# A minibinder for a cyanobacterial VapC toxin

The target is a type II toxin-antitoxin system VapC family toxin from Cyanophyceae.

Target sequence: MSYLLDTDICIYWLKNREPFRTKVFQIGWQYIAISQITVAELYYGAYNSNPDHVESNLERVEGFIKSIEVLQLNQSVLHEFGQLKSWLRKQGRVVADFDLLIASIVHKFSSSYKMVAFRTYAP

Starting binder: NRAAAIFEFLEEDLDELLERFEEETGSPGTPVLPIIDITPNEDGNSLTFTVTLSDDDDERTYEKTR

All structures and binding effects described here are computed, not measured.

## The first strand and helix

Trial 1 makes E19R + L33M + P34A in the starting binder. Its Glu19 touches target Tyr121, Leu33 meets target Ile9, Phe20, Lys23 and Phe118, and Pro34 pairs with the backbone of target Ala117. Predicted affinity rises, and this design becomes the template, the best so far and the basis for further mutations. Arg19 has no steady partner, Met33 contacts target Lys23, Val116 and Phe118, and Ala34 keeps the pairing. Removing proline may ease the strand's geometry, though no mutation is isolated.

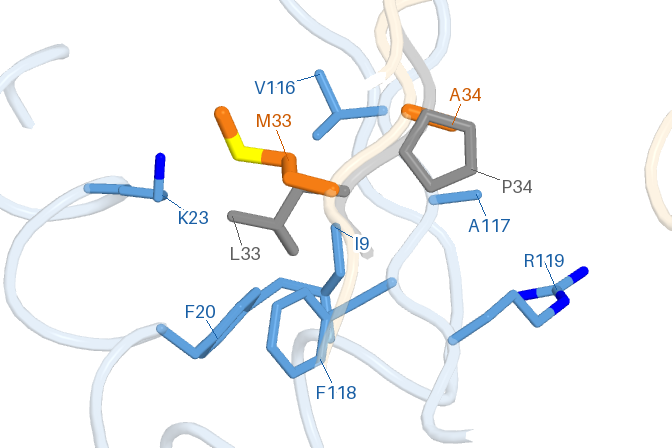
L33M + P34A near target Lys23 and Val116 to Phe118, with old side chains gray, new ones orange and target residues blue. In every panel, a dashed line is a polar contact in that particular model; some don't hold up in repeat predictions, and the text doesn't count them.

Trial 2, R2Q + F7L, alters helix residues resting on target His107 and on target Val95, Asp99 and Leu100, respectively. The design is predicted to bind better and becomes the template. Gln2 hydrogen-bonds to target His107, Leu7 trades Leu100 for Ala103, and binder Glu11 gains a salt bridge to target Arg93. The new polar bonds or a better-seated helix could be responsible.

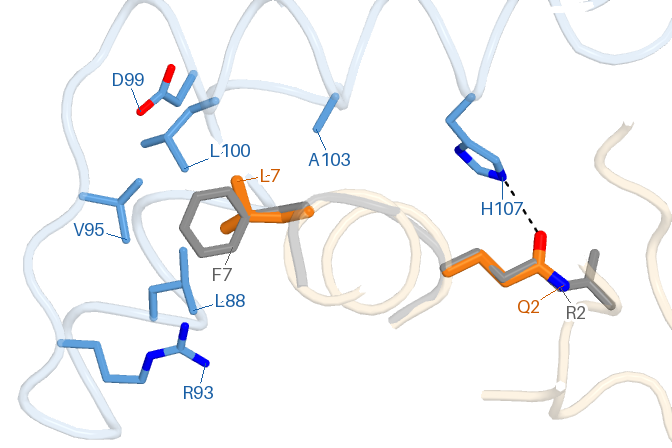
R2Q + F7L beside target Val95, Asp99, Leu100, Ala103 and His107.

In trial 3, E22S + D37E, the original residues touch target Tyr121 and Lys114, respectively. Predicted affinity holds steady, so the template stays. Ser22 keeps its contact and Glu37 forms a salt bridge with target Lys114, which may add little because water competes for such pairs.

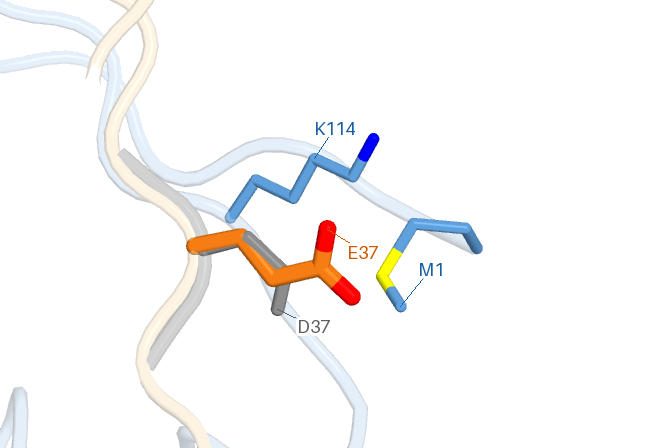
D37E beside target Lys114.

Trial 4 is E11L + E22A. Binder Glu11 bridges to target Arg93, and Glu22 lies against target Tyr121. By the model, this design is more likely to bind, and it is the new template. Leu11 only grazes target Val95 and Asp99, Ala22 retains Tyr121, and binder Leu7 regains target Leu100. Glu11 sat near target Asp99 at the start, so relief of charge repulsion may outweigh the lost bridge, although Ala22 could also contribute.

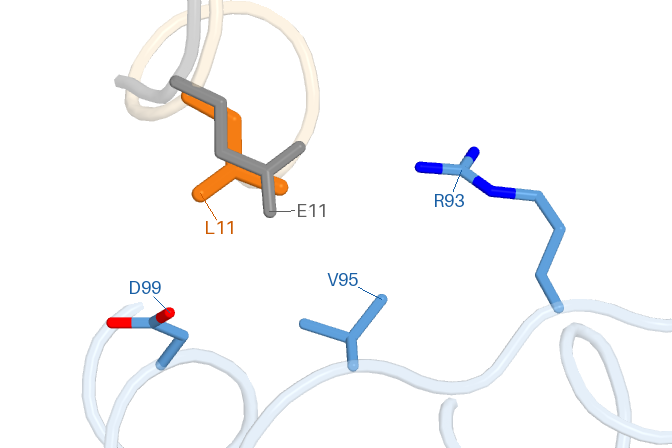
E11L near target Arg93, Val95 and Asp99.

## The paired backbones and their flanks

Trial 5 combines E8A + P31R + A34S. Binder Glu8 forms a salt bridge with target Arg93, Pro31 touches target Phe20 and Phe118, and Ala34 pairs with target Ala117. Predicted affinity falls. Ala8 has no lasting contact, Arg31 meets the same rings, and Ser34 adds a hydrogen bond to the target backbone. Possible costs are the loss of contact with target Arg93 and of proline's rigidity.

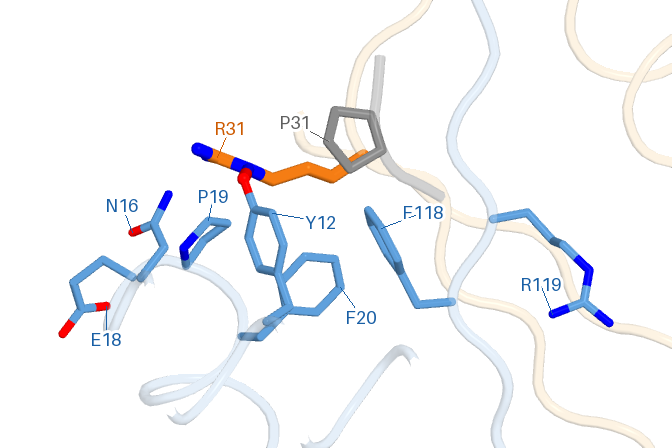
P31R near target Phe20 and Phe118.

Trial 6 makes L14M + I36T. Binder Leu14 brushes target Arg119, while Ile36 meets target Met115 through both side-chain contact and a backbone hydrogen bond. The design is predicted to bind far worse. Met14 remains marginal, Thr36 loses both links, and binder Gly29 loses its bond to target Tyr121. The smaller, polar threonine probably loosens the strand pairing, though it is not tested alone.

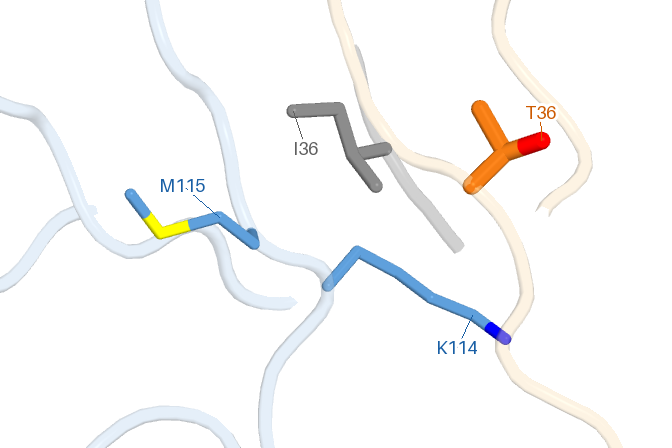
I36T beside target Lys114 and Met115.

## The helix face and the loops

In trial 7, A3L + T30E + D56E, binder Ala3 sits against target Glu80, Leu84 and His107. Thr30 skims target Arg119 to Tyr121, and Asp56 skims target Pro19. Binding is less likely, by the model. Glu30 stays peripheral and Glu56 settles against Pro19. Leu3 additionally reaches target Ala103 and Ser104, but binder Gln2 loses its packing against target His107 and Leu7 leaves target Val95, suggesting that leucine shifts the helix.

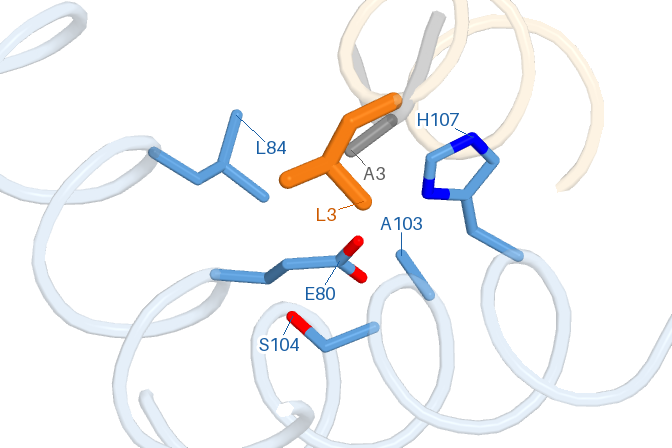
A3L among target Glu80, Leu84, Ala103, Ser104 and His107.

Trial 8, E8W + D55W, replaces the binder's salt-bridge partner for target Arg93 and an aspartate just reaching target Lys23. Predicted affinity is essentially unchanged. Trp55 finds no steady partner, while Trp8 lies against Arg93. An aromatic ring can interact favorably with arginine, so it may stand in for the salt bridge as alanine could not.

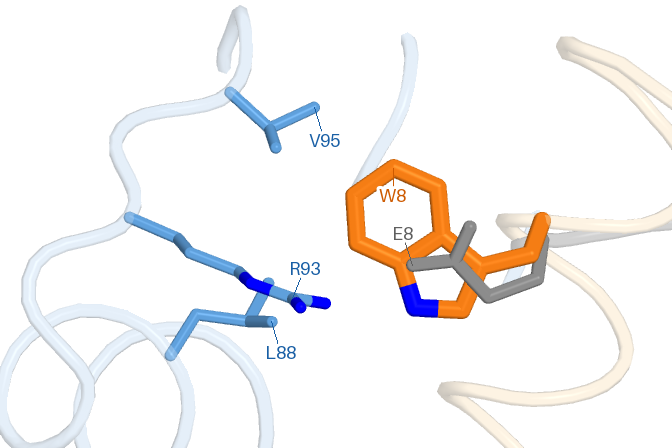
E8W near target Leu88, Arg93 and Val95.

Trial 9 is Q2E + S54M. Binder Gln2 hydrogen-bonds to target His107, and Ser54 lightly touches target Lys23. The design is predicted to bind about as well as the template. Glu2 preserves the hydrogen bond, suggesting that either acceptor serves, and Met54 leans on Lys23 without evident benefit.

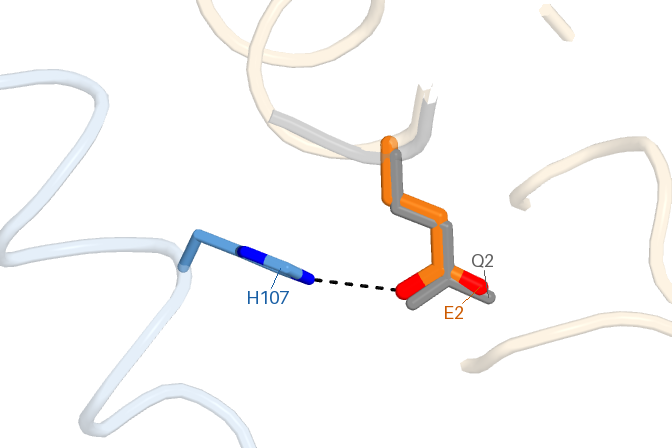
Q2E beside target His107.

Trial 10 makes L7F + G29R + I35A. Binder Leu7 contacts target Val95, Asp99, Leu100 and Ala103, Gly29 bonds to the backbone of target Tyr121, and Ile35 covers target Lys114 and Val116. Predicted affinity falls sharply. Phe7 exchanges Ala103 for target Leu88, Arg29 loses the backbone bond, and Ala35 makes only faint contact. The loop may need glycine's flexibility and the strand isoleucine's bulk, but the mutations cannot be separated.

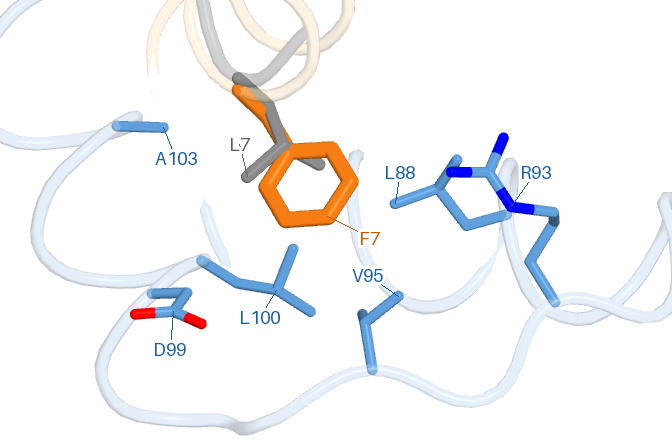
L7F among target Leu88, Val95, Asp99, Leu100 and Ala103.

Trial 11, D37E + D56E, lengthens binder aspartates that touch target Lys114 and, faintly, Pro19. The model finds binding about equally likely. Glu37 again bridges to Lys114, and Glu56 rests on Pro19. This suggests that D56E was not the cause of the decline in trial 7.

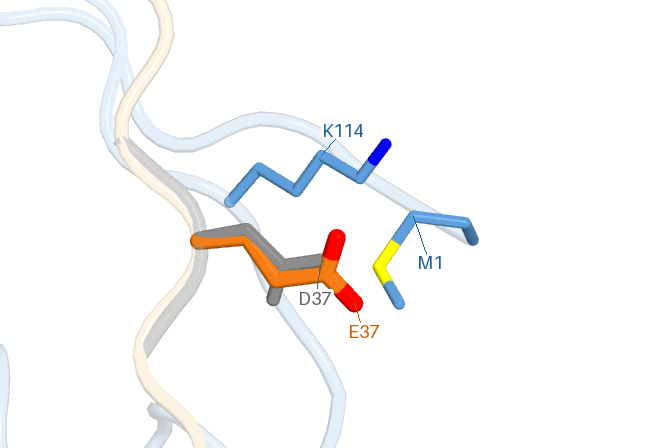
D37E next to target Lys114.

Trial 12 combines N1K + A3L + M33G. Binder Asn1 touches target Trp87, Ala3 meets target Glu80, Leu84 and His107, and Met33 contacts target Lys23, Val116 and Phe118. The design is much less likely to bind, by the model. Lys1 has no steady contact, Leu3 brings the same rearrangement as in trial 7, and Gly33 is nearly out of touch. Glycine removes a hydrophobic side chain and favors strands poorly, which may deepen the loss.

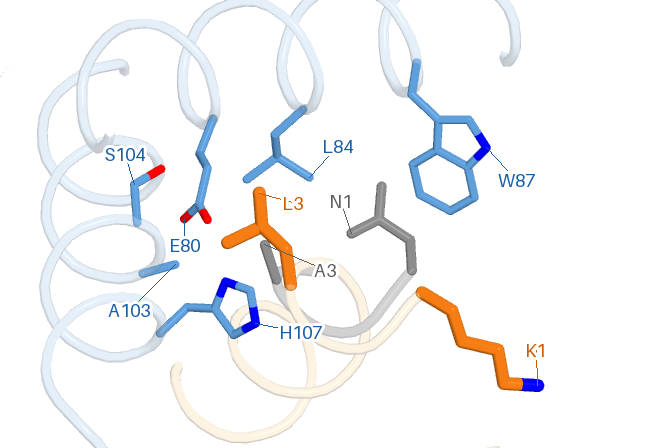
N1K + A3L near target Glu80, Leu84, Trp87 and His107.

## Around the target's C-terminal segment

In trial 13, R19W + I38Q + S54W, binder Arg19 lies against target Tyr121. Ile38 grazes target Val106 and Ser110, and Ser54 grazes target Lys23. Predicted affinity drops. Trp19 moves to target Pro123, Gln38 stays marginal, and Trp54 meets Lys23. These contacts do not clearly explain the result.

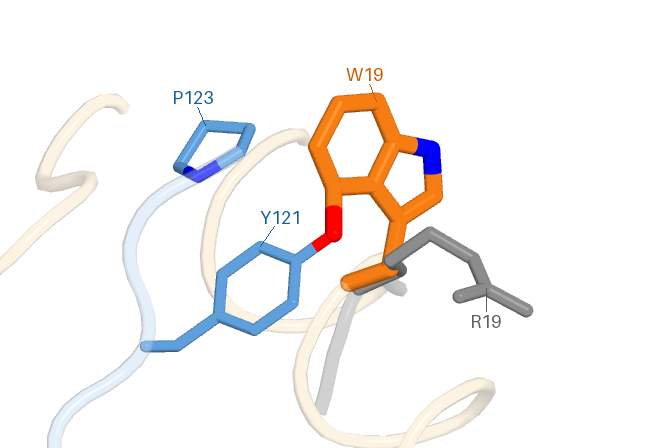
R19W near target Tyr121 and Pro123.

Trial 14 is A3Q + L18T + A22L. Binder Ala3 faces target Glu80, Leu84 and His107, while Leu18 touches target Arg119 and Ala22 target Tyr121. Predicted affinity stays level. All three replacements keep their partners, and binder Asp15 gains a salt bridge to Arg119. Position 3 can thus hold a larger residue, so leucine's apparent cost may lie in its branched shape.

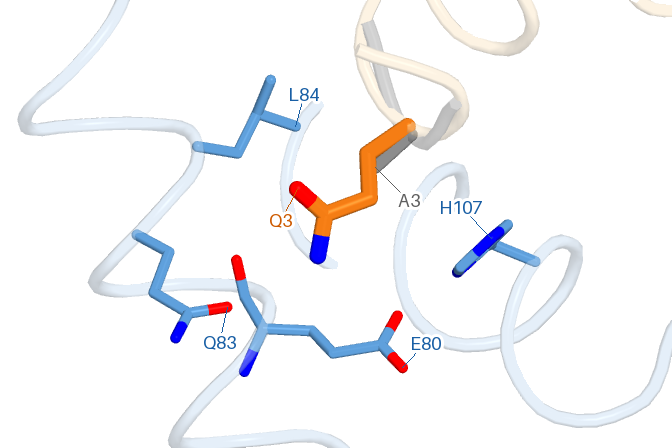
A3Q beside target Glu80, Gln83, Leu84 and His107.

Trial 15 makes P28E + S54T, where binder Pro28 rests on target Pro123 and Ser54 skims target Lys23. The prediction hardly moves. Both replacements keep similar contacts, suggesting that these positions demand little of their side chains.

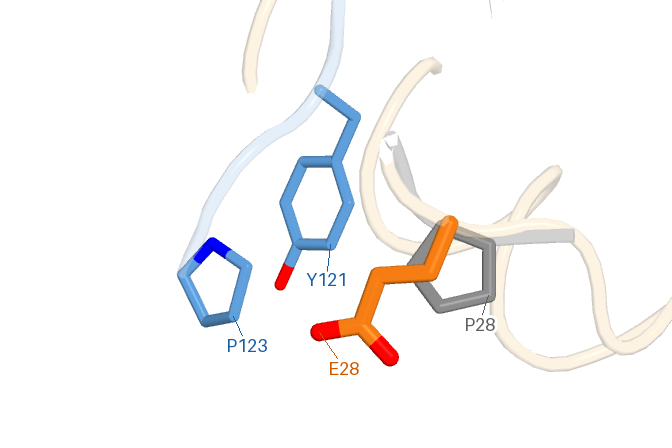
P28E near target Tyr121 and Pro123.

Trial 16, L18A + R19Q + D56E, changes binder residues touching target Arg119, Tyr121 and, lightly, Pro19. The design is predicted to bind no better or worse. Ala18 and Gln19 retain their partners, Glu56 meets Pro19, and binder Asp15 again bridges to Arg119. That bridge may offset the smaller side chain, or Leu18 may simply contribute little.

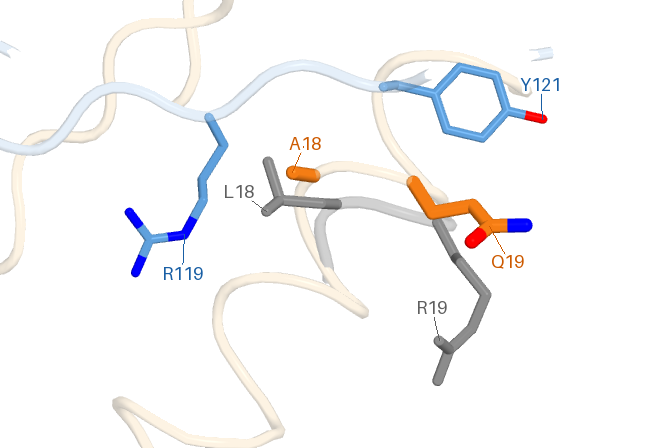
L18A + R19Q beside target Arg119 and Tyr121.

## The surface around target Met115

Trial 17 is L14Y + I36W. Binder Leu14 brushes target Arg119, and Ile36 both covers target Met115 and bonds to its backbone. The design is predicted to bind worse. Tyr14 contacts target Ala117 and Arg119. Trp36 keeps the backbone bond and reaches target Val106, but binder Leu10 loses Met115. The large rings may crowd the space between helix and strand.

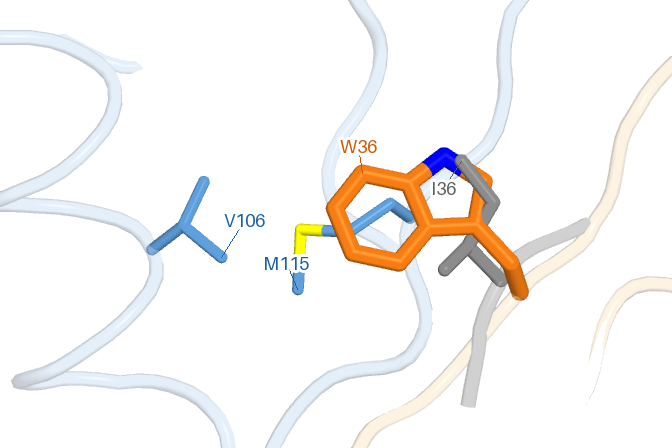
I36W beside target Val106 and Met115.

In trial 18, L10R + P28E, the original residues lie against target Met115 and Pro123, respectively. Predicted affinity is about the same. Glu28 keeps its contact, while Arg10 touches target Ile102 and Met115 and comes close to the like-charged Arg119. Its long hydrocarbon stem may substitute for leucine.

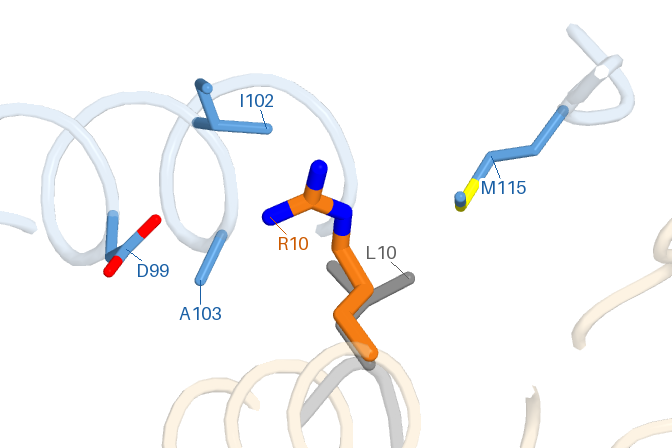
L10R among target Asp99, Ile102, Ala103 and Met115.

## What the target wants

The best design is the template from trial 4, carrying R2Q + F7L + E11L + E19R + E22A + L33M + P34A. It is predicted to bind far better than the start, with a confidently modelled interface.

Final binder: NQAAAILEFLLEDLDELLRRFAEETGSPGTPVMAIIDITPNEDGNSLTFTVTLSDDDDERTYEKTR

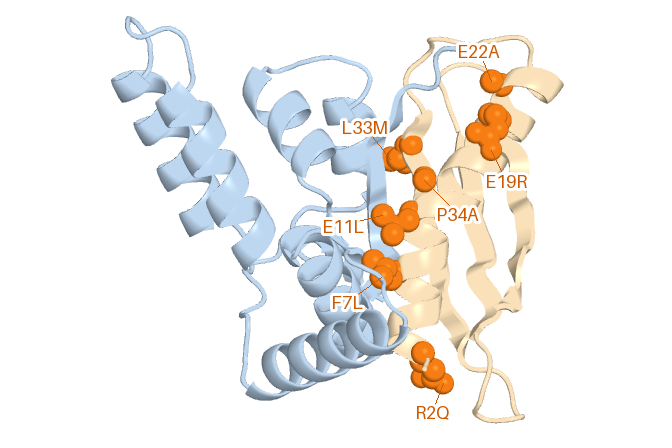
The final complex, with the target pale blue, the binder pale orange and side chains that differ from the start as orange spheres.

The predictions favor a binder that pairs its backbone with target Met115, Ala117, Arg119 and Tyr121 through Ile36, Ala34, Val32 and Gly29. They favor keeping Pro31 and medium-sized hydrophobic side chains at binder positions 33, 35 and 36.

On the binder's helix, they favor a hydrogen-bond acceptor at 2 for target His107, alanine or glutamine at 3, and Ile6 and Leu7 against the patch around target Ala103. Glutamate or tryptophan at 8 suits target Arg93, and an uncharged residue at 11 appears to suit the neighborhood of target Asp99. Binder positions 10, 18, 22, 28, 37 and 56 tolerate the substitutions tried.

Because mutations came in groups, the warnings are inferences: avoid leucine at 3, replacing Gly29, stripping the side chains at 33 or 35, and threonine or tryptophan at 36. Extra peripheral contacts bring little predicted gain, and preserving the strand pairing and the seating of the helix appears to matter more.